Researcher: The target is a STAS/SEC14 domain-containing protein from Bacteroidota: MITIAENAQYSLKVDISKNRAFLKINGFWRNKEDIPGYLHDWDEAIHKLTKDFTLLTDATDMTIHPGDVRDVHSKAQEKIINAGVKKVAELHSKSVASMQLDGVSSESGMPKKNFNNKEEALKWLDA

The starting minibinder, of 89 residues, is: SRERRLAYRVVKRLFRRRGIRSRRLFRRFLKPMLEIVDQALDEPRMTLGDVRYAVPMVLGHLIPPEDRRFFFRELMKLFRKVIRVRDRR

Predicted starting complex, target first:
């Protein structure tokens, strides 16, 4: 497991042997200045991955991300899709988190499925 | 909390005033609504402007199009009160 970034707002890690990325989204991202390295960190993670990689996104602690943060999520999903992601499992517990990310994913076409259980999400990614 | 109970009563009133009787839709609306109330209370950086953006984004598709302007106006009154309560803490 390689740590690409880990801070108060997110963590992004890569397991090269599984060809898998792990994203954790935390709390309130008010604007782009809360997460200035996020898109660059995705570029670094993608560089360590190959086509048909899988992604686990833990959004269980995510709250409202207003303003231009929606555009940041859209750009990140565009990068992930262009890099050839095969499956994205997303964990959430809050309706506001799933509603926000579902909106972005319906526009981007990301191959995402929502879960409230990590073990089920990982099993689905392994299938 | 007192603010969550106020939000519940406001949402119930708005549904009644627009004749929206679906219990399922009410529960689907209420859950994310209360989550926004909690965030507005607990996040000192969250402004009324942020709420004005978030409410249509999160809740808009749960409200019939003809009722959206009415709902958003009334909800903004509620959130103005919620933020005043937070700021007095």
């Amino acid at each position: 497991m390689i740590t690409i970034a880990e801070n108060a707002q997110y963590s992004l890690k890569v397991d090269i042997s599984k060809n898998r990325a792990f994203l954790k989204i935390n709390g309130f991202w008010r604007n782009k200045e809360d997460i200035p390295g996020y898109l660059h960190d995705w570029d670094e993670a993608i560089h360590k991955l190959t086509k048909d990689f899988t992604l686990l996104t833990d959004a269980t602690d995510m709250t409202i991300h207003p303003g231009d943060v929606r555009d940041v999520h859209s750009k990140a999903q565009e990068k992930i899709i262009n890099a050839g992601v095969k499956k994205v499992a997303e964990l959430h517990s809050k309706s506001v988190a799933s509603m926000q990310l579902d909106g972005v994913s319906s526009e981007s076409g990301m191959p995402k499925k929502n879960f409230n259980n990590k073990e089920e999400a990982l099993k689905w990614l392994d299938a | 909390s007192r603010e969550r109970r106020l939000a519940y009563r406001v949402v119930k009133r708005l549904f009644r005033r627009r004749g929206i009787r679906s219990r399922r839709l009410f529960r689907r609306f209420l859950k994310p609504m209360l989550e926004i109330v909690d965030q507005a209370l607990d996040e000192p950086r969250m402004t009324l402007g942020d709420v004005r953006y978030a409410v249509p984004m999160v809740l808009g598709h749960l409200i019939p199009p003809e009722d959206r302007r009415f709902f958003f106006r009334e909800l903004m009154k509620l959130f103005r009160k919620v933020i005043r309560v937070r700021d007095r803490r």

Where do they meet?

Modeller: The binder's second and third helices and their connecting loop cover target F28, R30 and D34, the stretch from T63 to G67, and S93 to Q100, which runs into a helix. All structures and binding outcomes here come from computed predictions, with nothing measured.

Researcher: Binder M46, in the loop, rests against target F28 and I64. What does M46F do?

Modeller: Predicted binding is greatly improved, and this mutant becomes the reference for further changes. The ring has the same partners, and probably fits their hydrophobic surface better than flexible methionine.

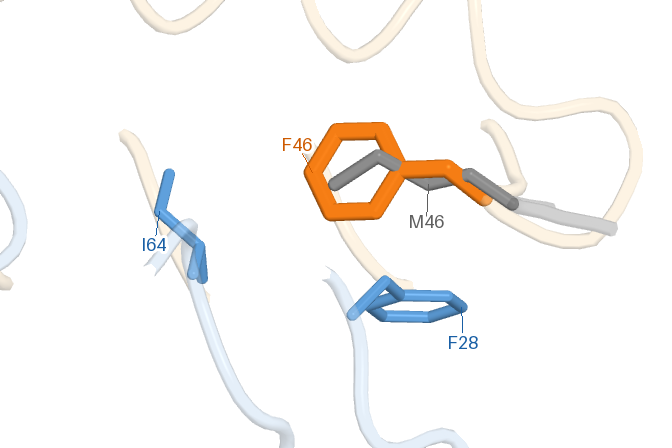
M46F beside target F28 and I64, with the old side chain gray, the new one orange and target residues blue. The close-ups each come from a single predicted structure, whose polar contacts are dashed; the description keeps to bonds found in a majority of the models.

Researcher: Binder K31 hydrogen-bonds to target S93 and S95, while P32 touches S95 and M99. What about K31H with P32N?

Modeller: The pair is predicted to be harmless, and the reference stays. H31 only grazes target S95, but N32 hydrogen-bonds to it, perhaps compensating.

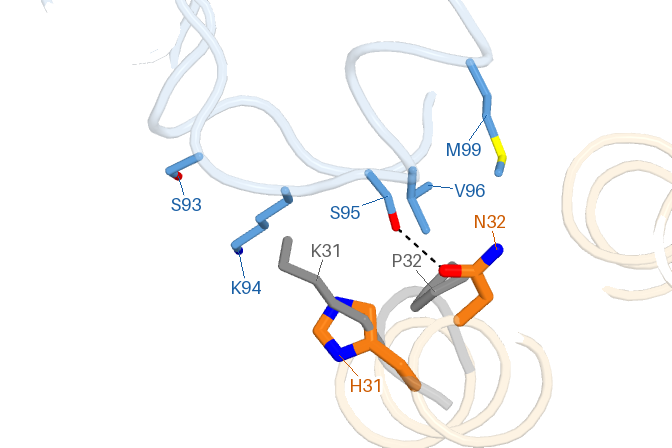
K31H and P32N near target S93, S95 and M99.

Researcher: And F46L, replacing the ring that meets target F28 and I64?

Modeller: It is expected to hurt badly. Leucine keeps F28 but loses I64, so it probably covers less of the patch.

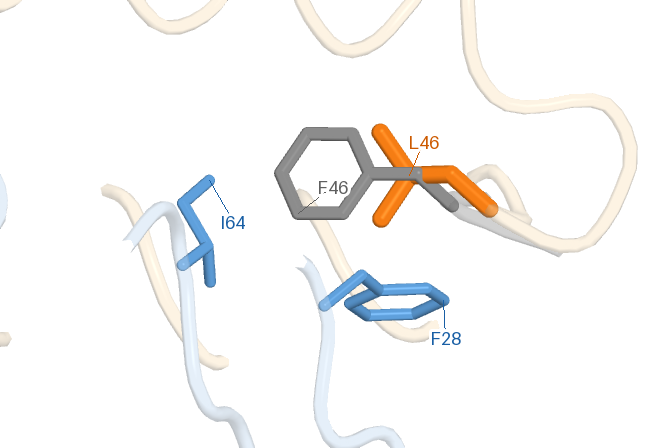
F46L beside target F28 and I64.

Researcher: Suppose F46L comes with H61R, in the third helix, where histidine touches target M99.

Modeller: Together they are expected to help, and both enter the reference. R61 keeps the M99 contact and adds a salt bridge to target D102, while binder M57 and L62 also reach M99. Since F46L alone is harmful, the credit goes to H61R, plausibly through its reach and positive charge.

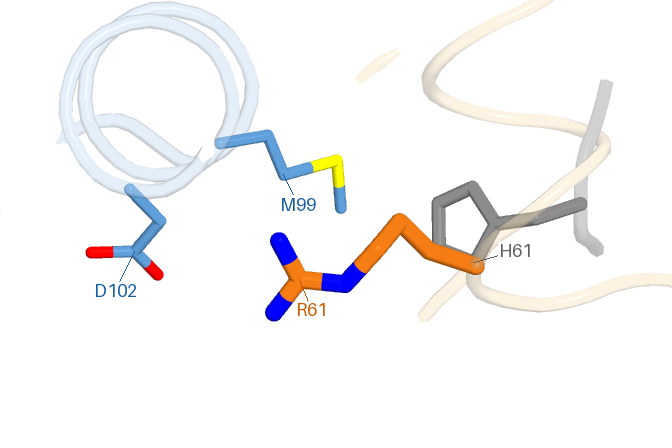
H61R beside target M99 and D102.

Researcher: Binder Y53, on that helix, lies against target P66 and G67. How does Y53A fare?

Modeller: Predicted binding is reduced. Alanine hardly reaches either residue, and binder Q39 loses its hydrogen bonds to the target. A broad ring against proline probably helps seat the binder.

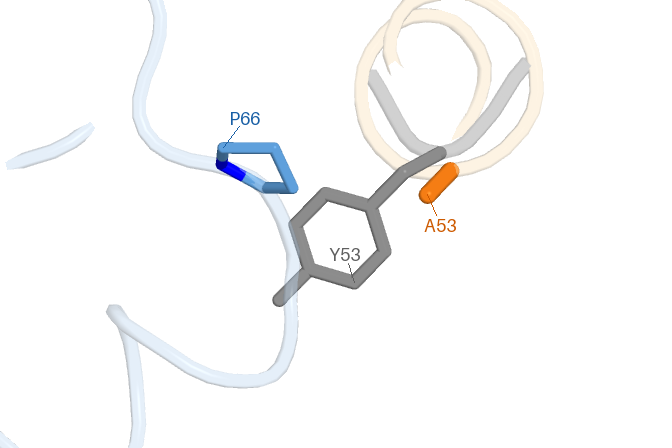
Y53A near target P66, with the old binder laid onto the new pose.

Researcher: What about Y53D at that same contact, plus R28Q, at a second-helix position with no steady target partner?

Modeller: This mutant is predicted to be very harmful. D53 hydrogen-bonds to the backbone of target G67, and Q28 brushes M99. Losing the ring may be the cause, though the two changes are not separated.

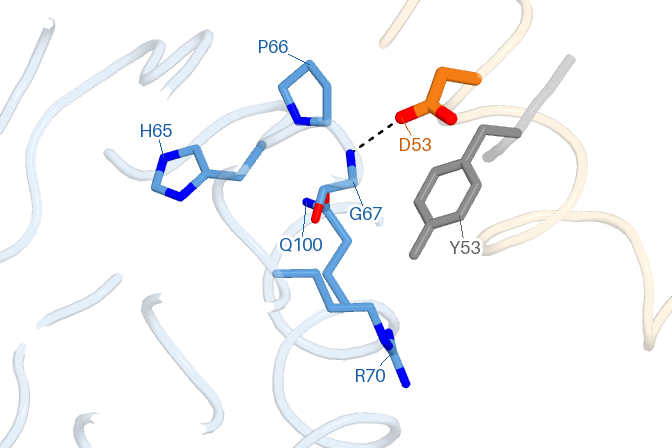
Y53D near target P66, G67 and R70.

Researcher: And Y53Q alone, in place of the ring on target P66 and G67?

Modeller: Predicted binding is sharply reduced. Glutamine retains only P66. Small, acidic and neutral polar replacements all fall short, which suggests this surface prefers a flat aromatic face.

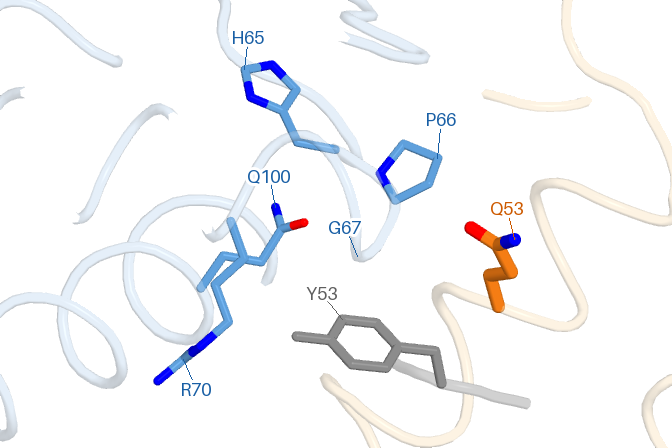
Y53Q near target P66, G67 and R70.

Researcher: Binder Q39, in the second helix, touches target I64 and hydrogen-bonds to its backbone and to T63. What happens with Q39Y?

Modeller: It is expected to hurt greatly. Tyrosine contacts target T63, I64 and V96 but makes neither hydrogen bond. The added surface apparently cannot replace an amide that satisfies these polar groups.

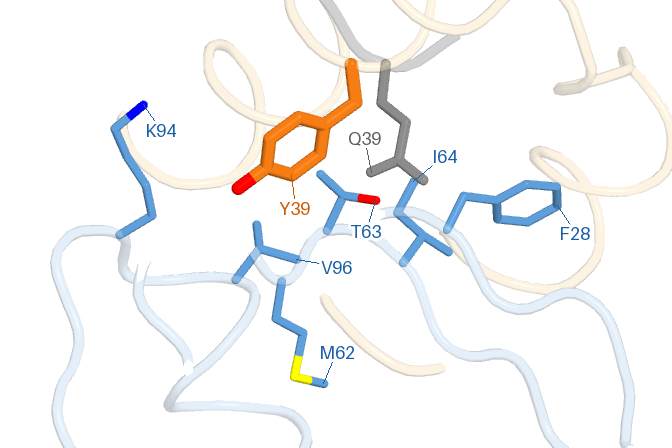
Q39Y among target T63, I64 and V96.

Researcher: In the binder loop, R45 touches target F28 and R30, makes a backbone hydrogen bond to R30, and forms a salt bridge with D34. What does R45K do?

Modeller: The change is predicted to be very harmful. Lysine loses F28, D34 and the hydrogen bond, and sits against the like-charged R30. Binder D50 also loses its salt bridge to R30. Arginine's length and flat tip seem to matter beyond its charge.

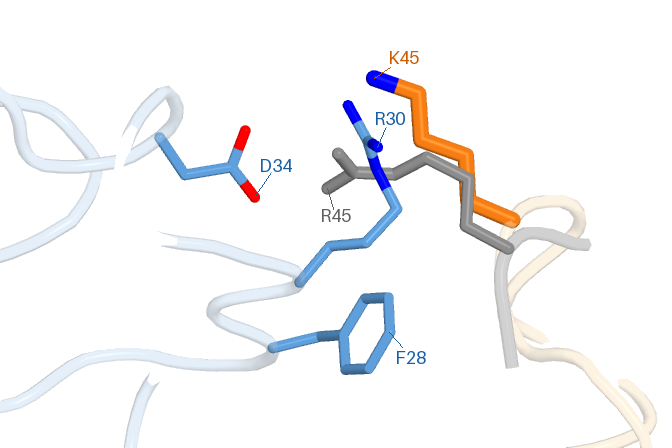
R45K near target F28, R30 and D34.

Researcher: Nearby, binder E43 leans on target F28. What about E43M?

Modeller: Predicted binding is essentially unchanged, so the reference keeps E43. Methionine touches both F28 and T63, but binder Q39 loses its bond to T63, possibly cancelling any gain.

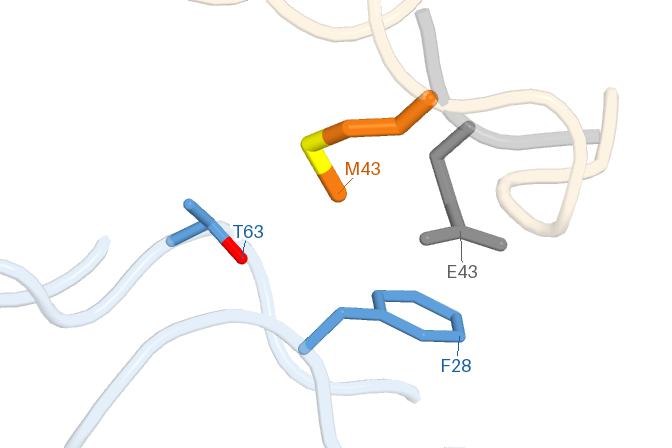
E43M beside target F28 and T63.

Researcher: Take Q39V with R61K. The glutamine bonds to target T63 and I64, and the arginine meets M99 and D102.

Modeller: Predicted binding is greatly reduced. Valine touches T63 and I64 without hydrogen bonds, and lysine has no steady partner. This mutant alone cannot show which loss matters.

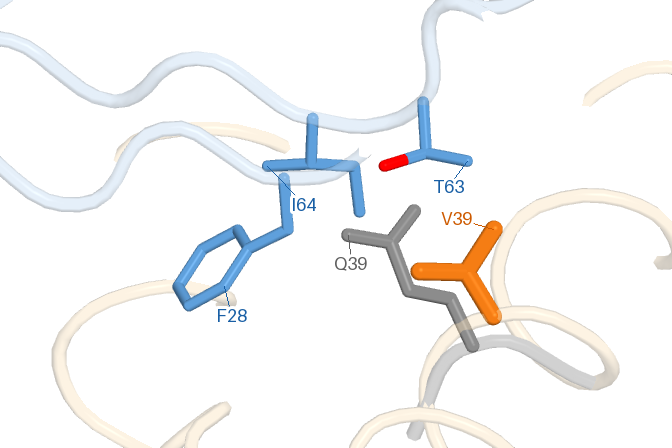
Q39V near target F28, T63 and I64.

Researcher: What if R61K instead accompanies K31T, where the old lysine bonds to the backbone of target S93?

Modeller: That combination is predicted to be harmless, though it is not carried forward. T31 only brushes target S95, and K61 touches M99 without bridging to D102. The bridge therefore seems dispensable here, which points to Q39V as the likelier problem in the previous mutant.

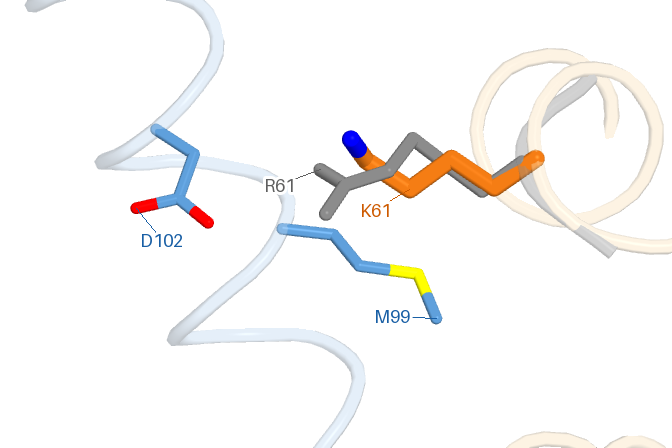
R61K beside target M99 and D102.

Researcher: Binder I36, in the second helix, sits against target I64. How about I36W?

Modeller: It is expected to hurt severely. Tryptophan keeps I64 and adds V96, while binder K31 loses its bond to S93. These contacts do not explain so large a drop, though the ring may be too bulky.

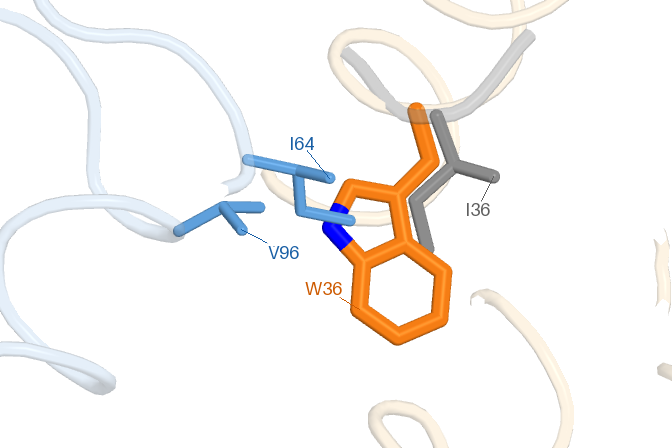
I36W beside target I64 and V96.

Researcher: And Q39M, replacing the amide that bonds to target T63 and I64?

Modeller: Predicted binding is strongly reduced. Methionine reaches target T63, I64, K94 and V96, but its side chain makes neither bond. As with tyrosine and valine, the missing hydrogen bonds are the likely cost.

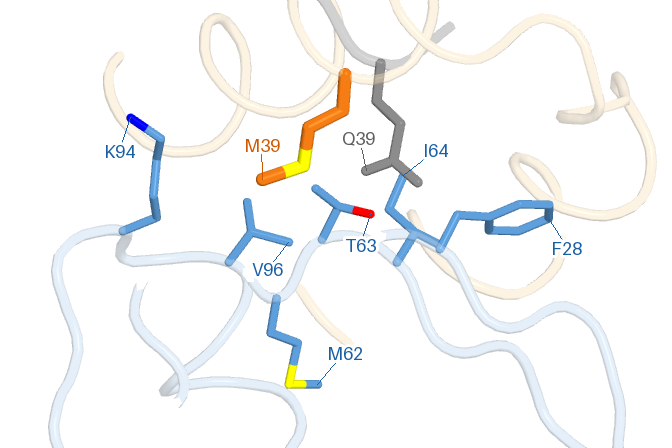
Q39M among target T63, I64, K94 and V96.

Researcher: Binder D50, in the third helix, forms a salt bridge with target R30 and touches P66. What does D50G do?

Modeller: It is predicted to be harmless, and the reference stays. Glycine gives up the bridge and only skims I64 and P66. That charge pair may contribute little, as is common where water competes.

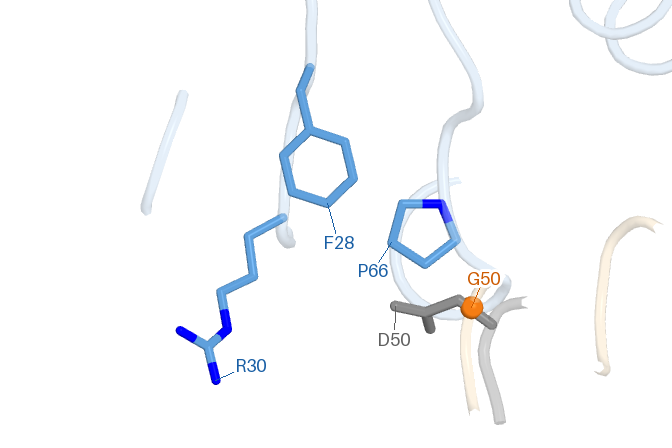
D50G near target F28, R30 and P66.

Researcher: Binder A54, a turn along, lightly contacts target I64, V96 and Q100. What about A54V?

Modeller: It is predicted to be helpful and joins the reference. Valine makes the same light contacts, so they do not explain the gain. It may fill a little more space between the largely hydrophobic surfaces.

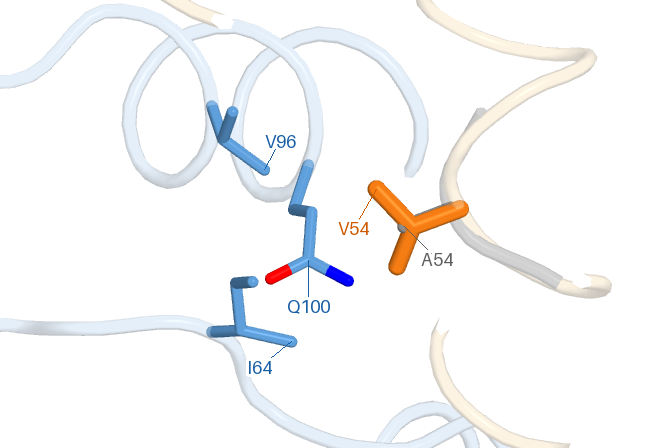
A54V near target I64, V96 and Q100.

Researcher: Which design comes out best overall?

Modeller: The one carrying M46L, A54V and H61R, with predicted binding greatly improved over the start and a confidently modelled interface: SRERRLAYRVVKRLFRRRGIRSRRLFRRFLKPMLEIVDQALDEPRLTLGDVRYVVPMVLGRLIPPEDRRFFFRELMKLFRKVIRVRDRR

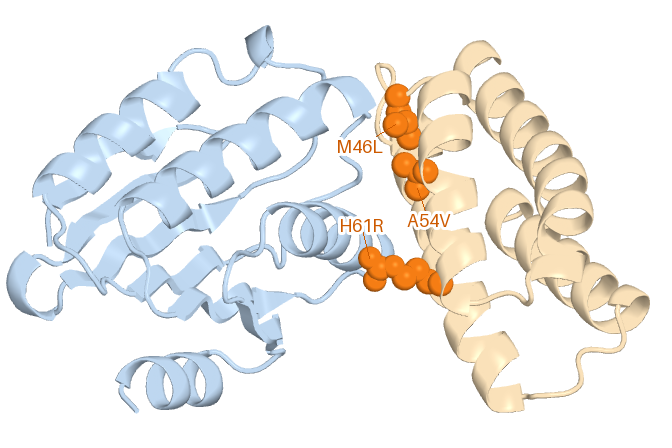
The final complex, with the target pale blue, the binder pale orange and the side chains changed by M46L, A54V and H61R as orange spheres.

Researcher: So what does this target want from a binder?

Modeller: The predictions favor glutamine at binder position 39, bonding to the backbone of target I64, arginine at 45 spanning target F28, R30 and D34, and tyrosine at 53 against target P66 and G67. Around target I64, they favor moderately sized hydrophobic side chains, isoleucine at 36 and valine at 54. At 46, phenylalanine beats methionine and leucine in direct comparisons. The best design has leucine, and F46 with R61 remains untested. At 61, a long positive side chain suits target M99 and D102.

Binder positions 31, 32, 43 and 50 appear more tolerant. The changes to avoid are trading the amide at 39 for hydrophobic contact, removing the ring at 53, and placing lysine at 45 or tryptophan at 36.